# Swapping side chains on a minibinder for Methanocaldococcus ferredoxin

The target is ferredoxin from Methanocaldococcus.

Target sequence: MSEDLPIIGKDALGRVIKDWSKKPWWGIDRKKIEWYPKINYDKCIGCGLCFITCANRVVFDWDKEKKKPVVARPYNCVVACTTCKKLCPVDALEFPDKEYMQKIIKENKLLAKAKEILKNHNLI

Starting binder: GKKEVKKKAKILVKIVKEIKDEDKVHFLFKLIADELLKKGKIELLKEVFRESIKNQDDESIRIRLGSAMLDFPEISDEFKDKQLKEALNQ

Predicted starting complex, target first:
Amino acid sequence: MSEDLPIIGKDALGRVIKDWSKKPWWGIDRKKIEWYPKINYDKCIGCGLCFITCANRVVFDWDKEKKKPVVARPYNCVVACTTCKKLCPVDALEFPDKEYMQKIIKENKLLAKAKEILKNHNLI
Amino acid sequence: GKKEVKKKAKILVKIVKEIKDEDKVHFLFKLIADELLKKGKIELLKEVFRESIKNQDDESIRIRLGSAMLDFPEISDEFKDKQLKEALNQ
């Protein structure tokens, strides 16, 4: 599954960087979904938590000169994930609103697809 | 009861292992959580998160489960912290 994605490098922490933009999200081209963090640099204090904690998808790089994170691989972000925002001590990370995701879910009938999976496993 | 809760959590853990897709796991857990909260079943939801993370060998999937949990303010920060430590192989 993820082992088929191209490896595009290693970061300064030795983490393997894969190109997750090549993996469709529920069959939808990942690049058609504009879900990724944006950094408000007026708020950012350079604590590095987002860079450190996003270890599997490696969305961030570290700018050594400015001592702040950079969103280097926006399409590596997991759609609907806000972990970095929830952990940021100054709430400097911004994501699209709920209405954006509701539109994507509705247009692609994802609620029905998800409920079918749950029914097929006797969870509903 | 408590026996029924553990049975449902084990079924869900099995499905998560079979899916092996972080994106689908993340979405499905948030959907399940929303439905349980609408039914007022917060203690069942907490147990499902705890058992699913505890019994998952795949670190990336454990992290996805922990991440999904963070979206639910109905779950205490103390519980979240404990489960995130477990998800990170504590």

Every structure and every change in binding here is a computer prediction, not a measurement.

## Round 1: L12M/L28N

The starting binder is our template. Its L12 has no lasting target contact, while L28 in helix 2 rests against the target's W26, A114 and L118. Which way does L12M/L28N move binding?

Predicted binding deteriorates sharply, and no reliable pose emerges. A polar asparagine probably suits that greasy patch poorly, though L12M could share the blame.

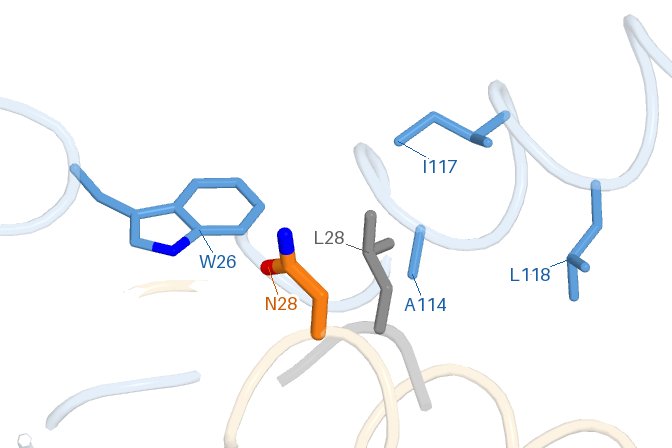
L28N beside target W26, A114, I117 and L118, with the old side chain gray, the new one orange and target residues blue. These views use one predicted model apiece and draw its polar contacts as dashes; the text goes by what most predictions agree on, which may be fewer bonds.

## Round 2: K24R

The binder's K24, in helix 2, lies against target W26. Does K24R bind better?

No, the prediction is about the same. Arginine keeps the contact, likely because either long side chain can lie along the ring.

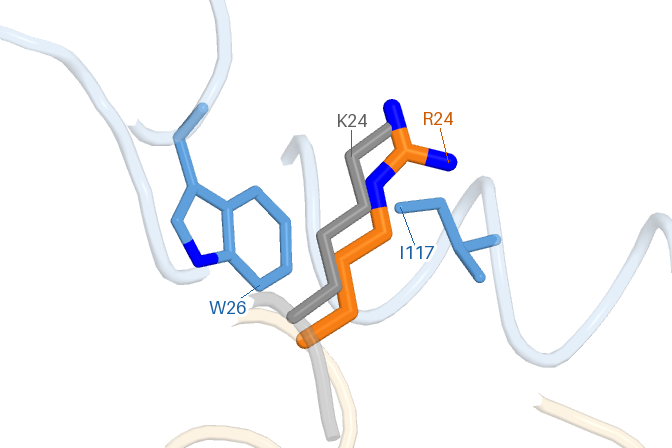
K24R with target W26 and I117.

## Round 3: K30L

K30, in binder helix 2, hydrogen-bonds to the backbone of target A80. Does K30L gain or lose affinity?

Neither: computed affinity is essentially unchanged. Leucine only grazes A80 and cannot make that bond, which suggests it is dispensable.

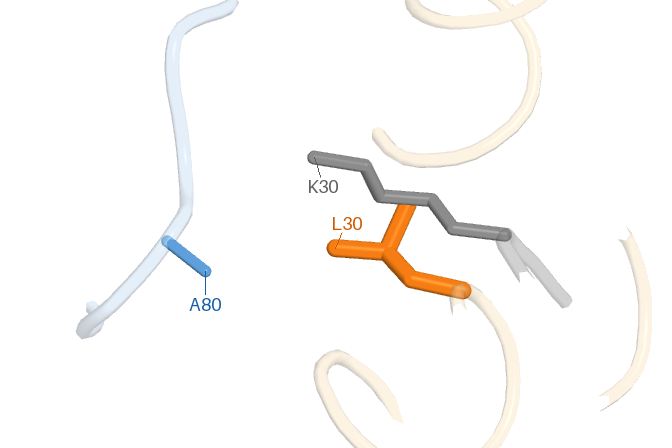
K30L with target A80.

## Round 4: H26M

The binder's H26, also in helix 2, nestles against target V78 and C81. What does H26M do to binding?

Modelled binding deteriorates. Methionine finds no stable contact, and binder D71 loses its hydrogen bond to target T82. A flexible chain may fill this spot less well than a flat ring.

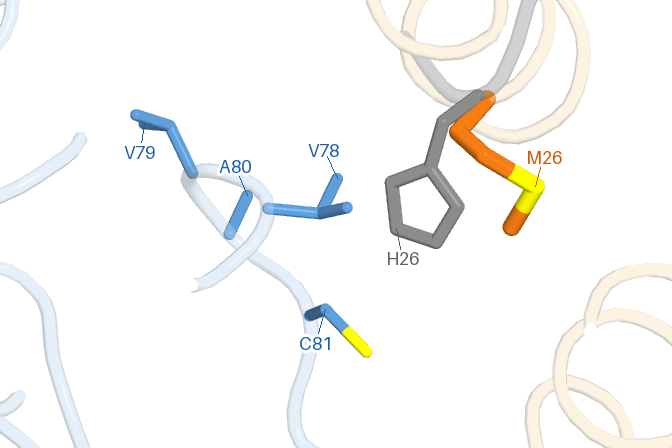
H26M with target V78, V79, A80 and C81.

## Round 5: E18D/D23G

E18 in binder helix 1 just brushes target H121. D23 in helix 2 forms salt bridges with target K23 and R57 and leans on W25. Is E18D/D23G a better binder?

No, it is predicted to be far worse, with no dependable pose. Glycine removes the bridging charge and may loosen the helix, a plausible cause, although the swaps are not separated.

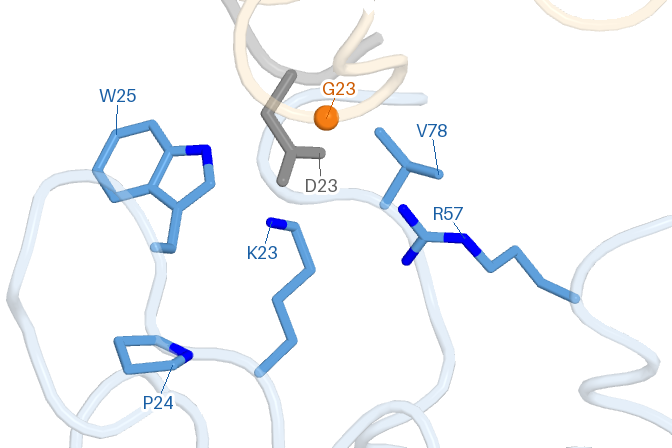
D23G with target K23, W25 and R57.

## Round 6: S76K

S76, in binder helix 5, makes no consistent target contact. Does affinity rise or fall with S76K?

It rises in the model, and S76K becomes the template. The lysine makes no regular contact either, but binder K80 now meets target L87 and binder A87 meets target T53. The effect may be indirect, through how helix 5 sits.

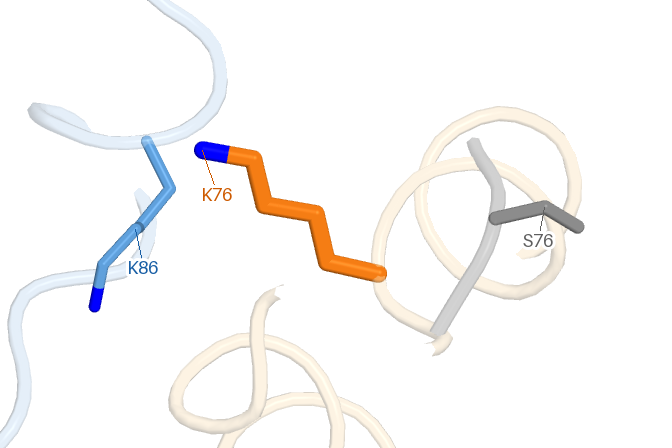
S76K near target K86, with the old binder laid onto the new pose.

## Round 7: K24E/S60E

In this template, K24 touches target W26 and I117, and S60 in helix 4 skims target N56. Where does K24E/S60E take binding?

Predicted binding stays about level. E24 hardly reaches W26, while E60 settles against N56. The changes may offset each other, or both may matter little.

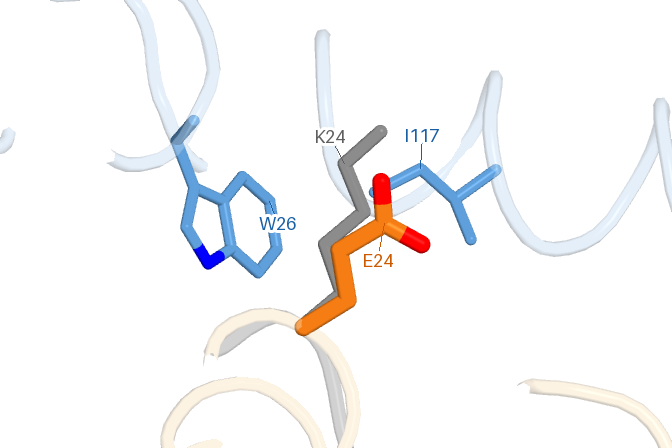
K24E with target W26 and I117.

## Round 8: R64N

R64, in binder helix 4, lies against target V78. Does R64N bind better?

No, the model rates it worse. Asparagine only brushes target N56, R57 and V78, and the binder shifts position. It probably lacks the reach to cover the valine.

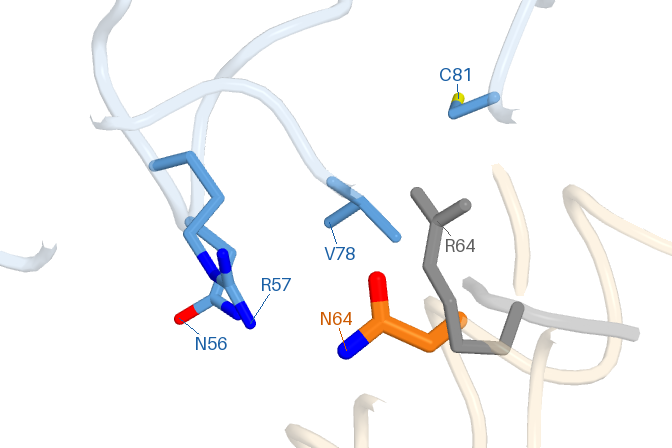
R64N with target N56, R57, V78 and C81.

## Round 9: L84I

L84, in binder helix 5, presses against target L87. Does L84I gain or lose affinity?

It loses predicted affinity. Isoleucine still meets L87, so the contacts do not explain the drop. Branching next to the backbone may fit this helix less comfortably.

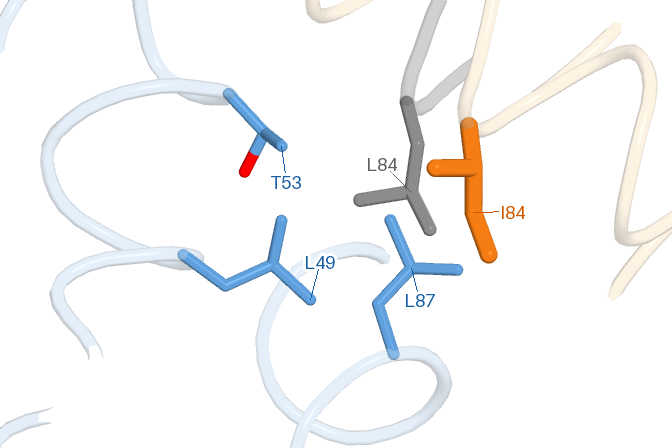
L84I with target L49, T53 and L87.

## Round 10: K24E/R64N

The template's K24 touches target W26 and I117, and its R64 covers target V78. How does binding respond to K24E/R64N?

It deteriorates steeply in the prediction. E24 still lies on W26, but N64 scarcely reaches N56 or V78. Since R64N alone costs less, K24E appears to add to the damage here.

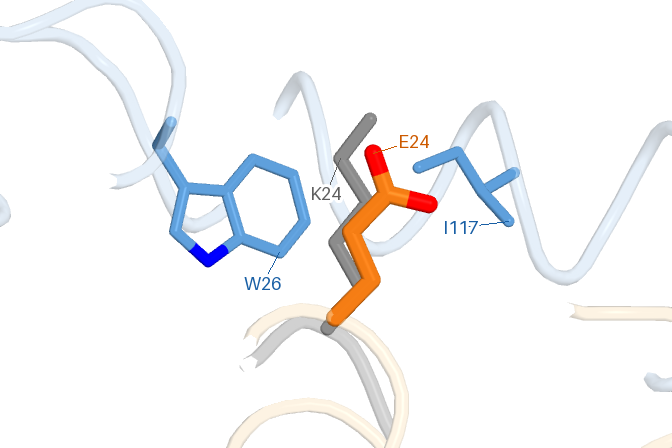
K24E with target W26 and I117.

## Round 11: I11K/E22P

I11 in binder helix 1 lightly touches target L118, L123 and I124. E22 in helix 2 rests on target W20 and forms a salt bridge with R57. Does I11K/E22P bind more tightly?

No, computed binding is worse. K11 lies against target L123, and P22 keeps W20 but loses the bridge. That loss is a likely cause, though a new charge among hydrophobic residues could also hurt.

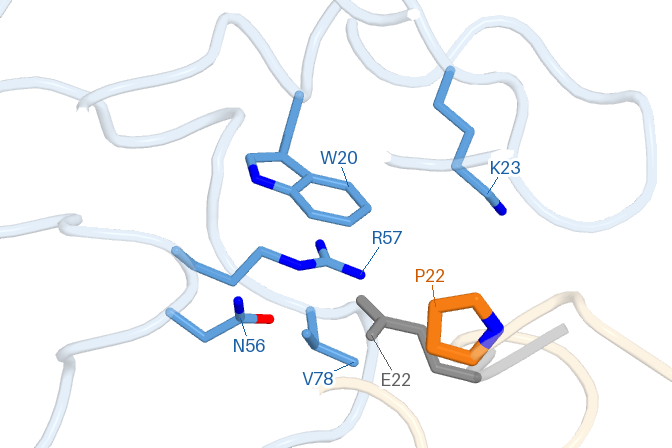
E22P with target W20, N56 and R57.

## Round 12: L28Y

The binder's L28 sits among target W26, A114 and L118. Is affinity gained or lost with L28Y?

A great deal is lost in the model. Tyrosine touches target W26, K113 and A114 but gives up L118, and the binder moves. The ring seems too bulky for leucine's place.

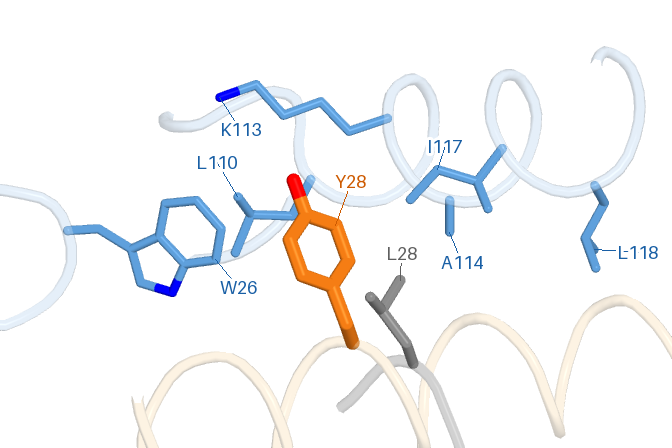
L28Y with target W26, K113, A114 and L118.

## Round 13: S60E/Q83R

The binder's S60 skims target N56, and its Q83 in helix 5 grazes target T83. Which direction does S60E/Q83R push binding?

Predicted binding deteriorates. E60 only brushes target W20 and N56, R83 holds no contact, and binder K80 leaves target L87. With S60E tolerated in round 7, suspicion falls on Q83R, without proof.

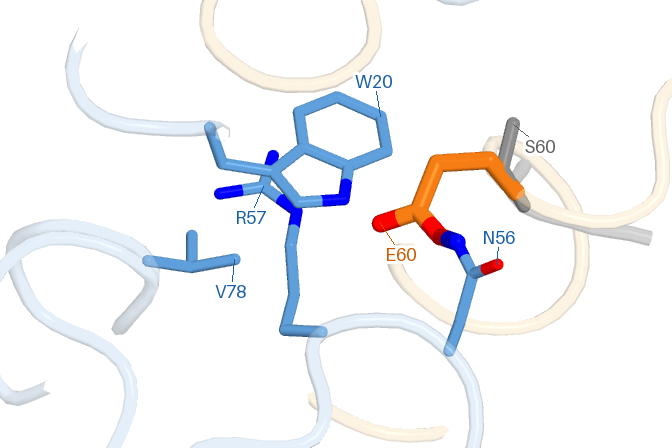
S60E with target W20, N56 and R57.

## Round 14: E22W

The binder's E22 touches target W20 and pairs with R57. Does E22W bind better?

No, it is expected to bind far worse. Tryptophan trades both partners for target V78, which binder R64 no longer covers. As in round 11, the position seems to need its negative charge, and bulk probably adds to the cost.

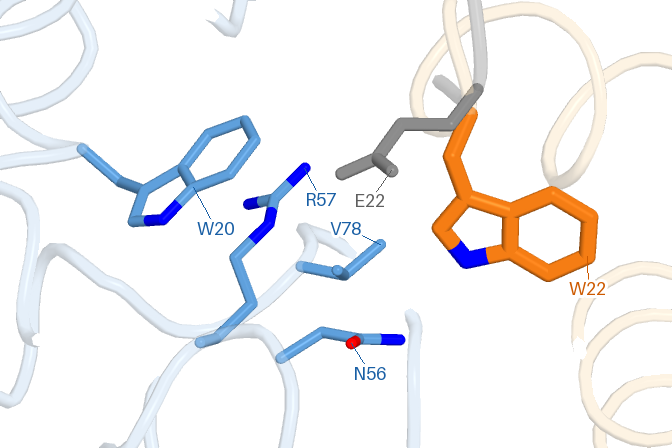
E22W with target W20, R57 and V78.

## Round 15: H26F

The template's H26 now rests on target A80 and C81. Does H26F gain or lose affinity?

Neither, by the model's estimate. Phenylalanine keeps both contacts and adds target V78. Set beside H26M, this suggests that a ring matters more than histidine's polarity.

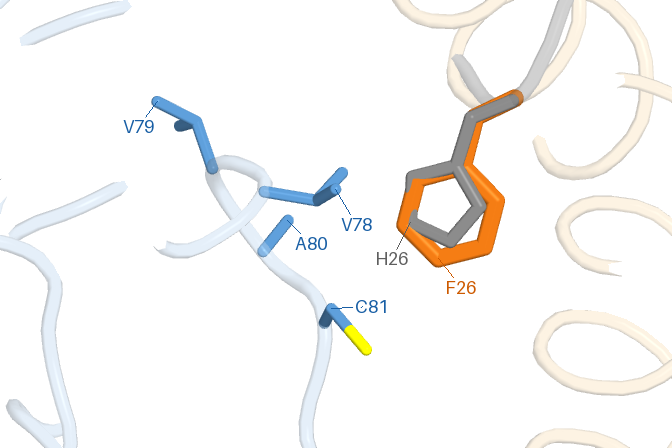
H26F with target V78, A80 and C81.

## Round 16: I15V/L31V

I15 in binder helix 1 touches target L118, and L31 in helix 2 touches target L111. What happens to binding with I15V/L31V?

Predicted binding improves, and both swaps join S76K in the template. V15 moves to target H121, while V31 reaches both L111 and L118. Binder I11 and L12 meet target L123, and binder K8 hydrogen-bonds to the backbone of target N122. Smaller side chains may let the target's tail settle closer, but neither swap can be credited alone.

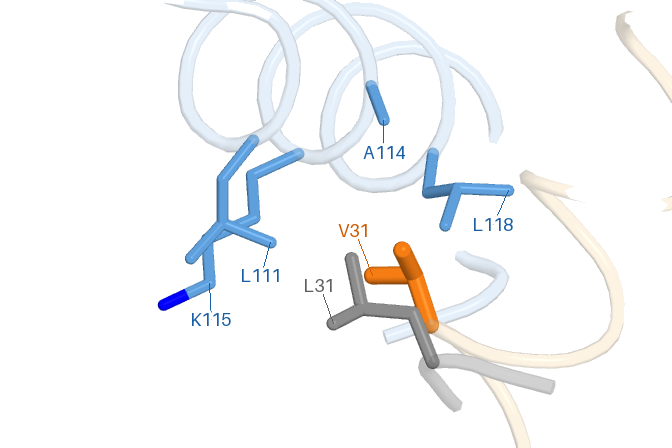
L31V with target L111, A114, K115 and L118.

## Round 17: R64N/L84I

The new template's R64 still covers target V78, and its L84 meets target L87. Does R64N/L84I make a better binder?

No, a far worse one in the prediction. N64 hardly touches V78, while I84 keeps L87. Each swap hurt on the previous template, so their costs probably accumulate.

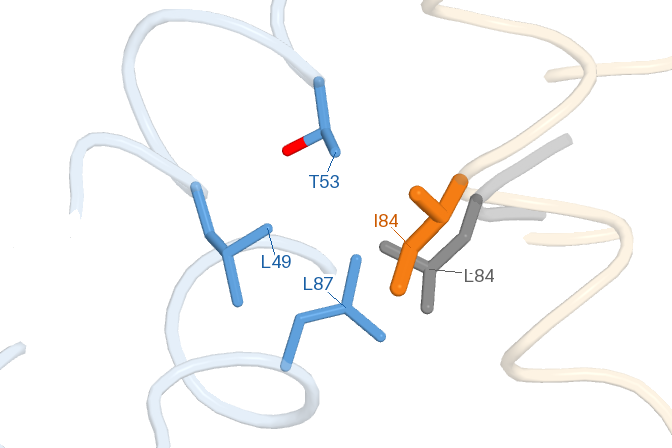
L84I with target L49, T53 and L87.

## Round 18: S60E

The binder's S60 makes only glancing contact with target N56. Does S60E alone gain or lose affinity?

Neither; modelled affinity is about the same. Glutamate lies against N56 and hydrogen-bonds to it, but the cost of drawing polar groups out of water may cancel the benefit.

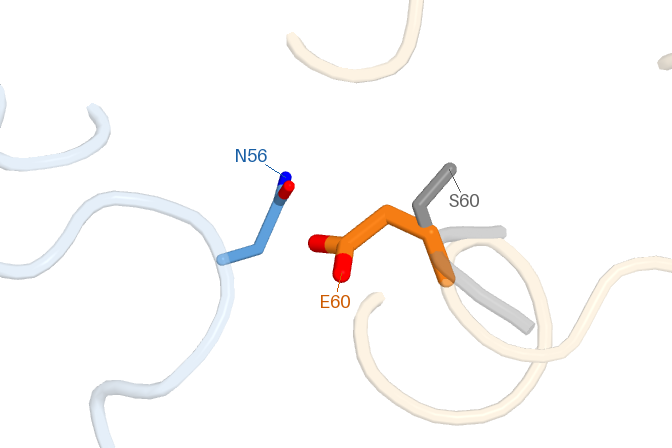
S60E with target N56.

## What this ferredoxin wants from a binder

The best design carries I15V/L31V/S76K and is predicted to bind far better than the start, with a confidently modelled interface.

Final binder: GKKEVKKKAKILVKVVKEIKDEDKVHFLFKVIADELLKKGKIELLKEVFRESIKNQDDESIRIRLGSAMLDFPEIKDEFKDKQLKEALNQ

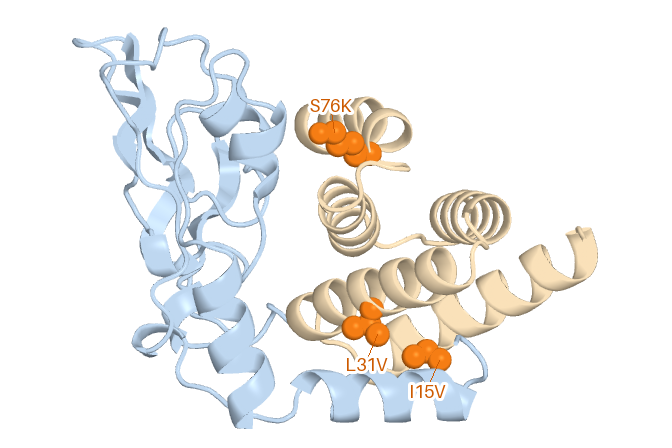
The final complex, with the target pale blue, the binder pale orange and side chains that differ from the start as orange spheres.

The predictions favor a hydrophobic face on binder helix 2, where F27, L28, V31 and I32 together cover target W26, I105, L110, L111, A114 and L118. Position 28 does best as leucine, and valines at 15 and 31 work as a pair. Nearby, binder I11 and L12 hold target L123.

They also favor acids at binder positions 22 and 23, facing target R57 and K23, a ring at 26 beside target C81, and arginine's long reach at 64 over target V78. In helix 5, they prefer leucine at 84 against target L87 and lysine at 76, whose role looks indirect.

The changes to avoid, by these predictions, are removing those acids, putting a polar or bulky residue at 28, and using methionine at 26, asparagine at 64 or isoleucine at 84. Arginine at 83 is suspect. Binder positions 30 and 60 look more forgiving, and 24 accepts arginine, though glutamate there may carry a cost.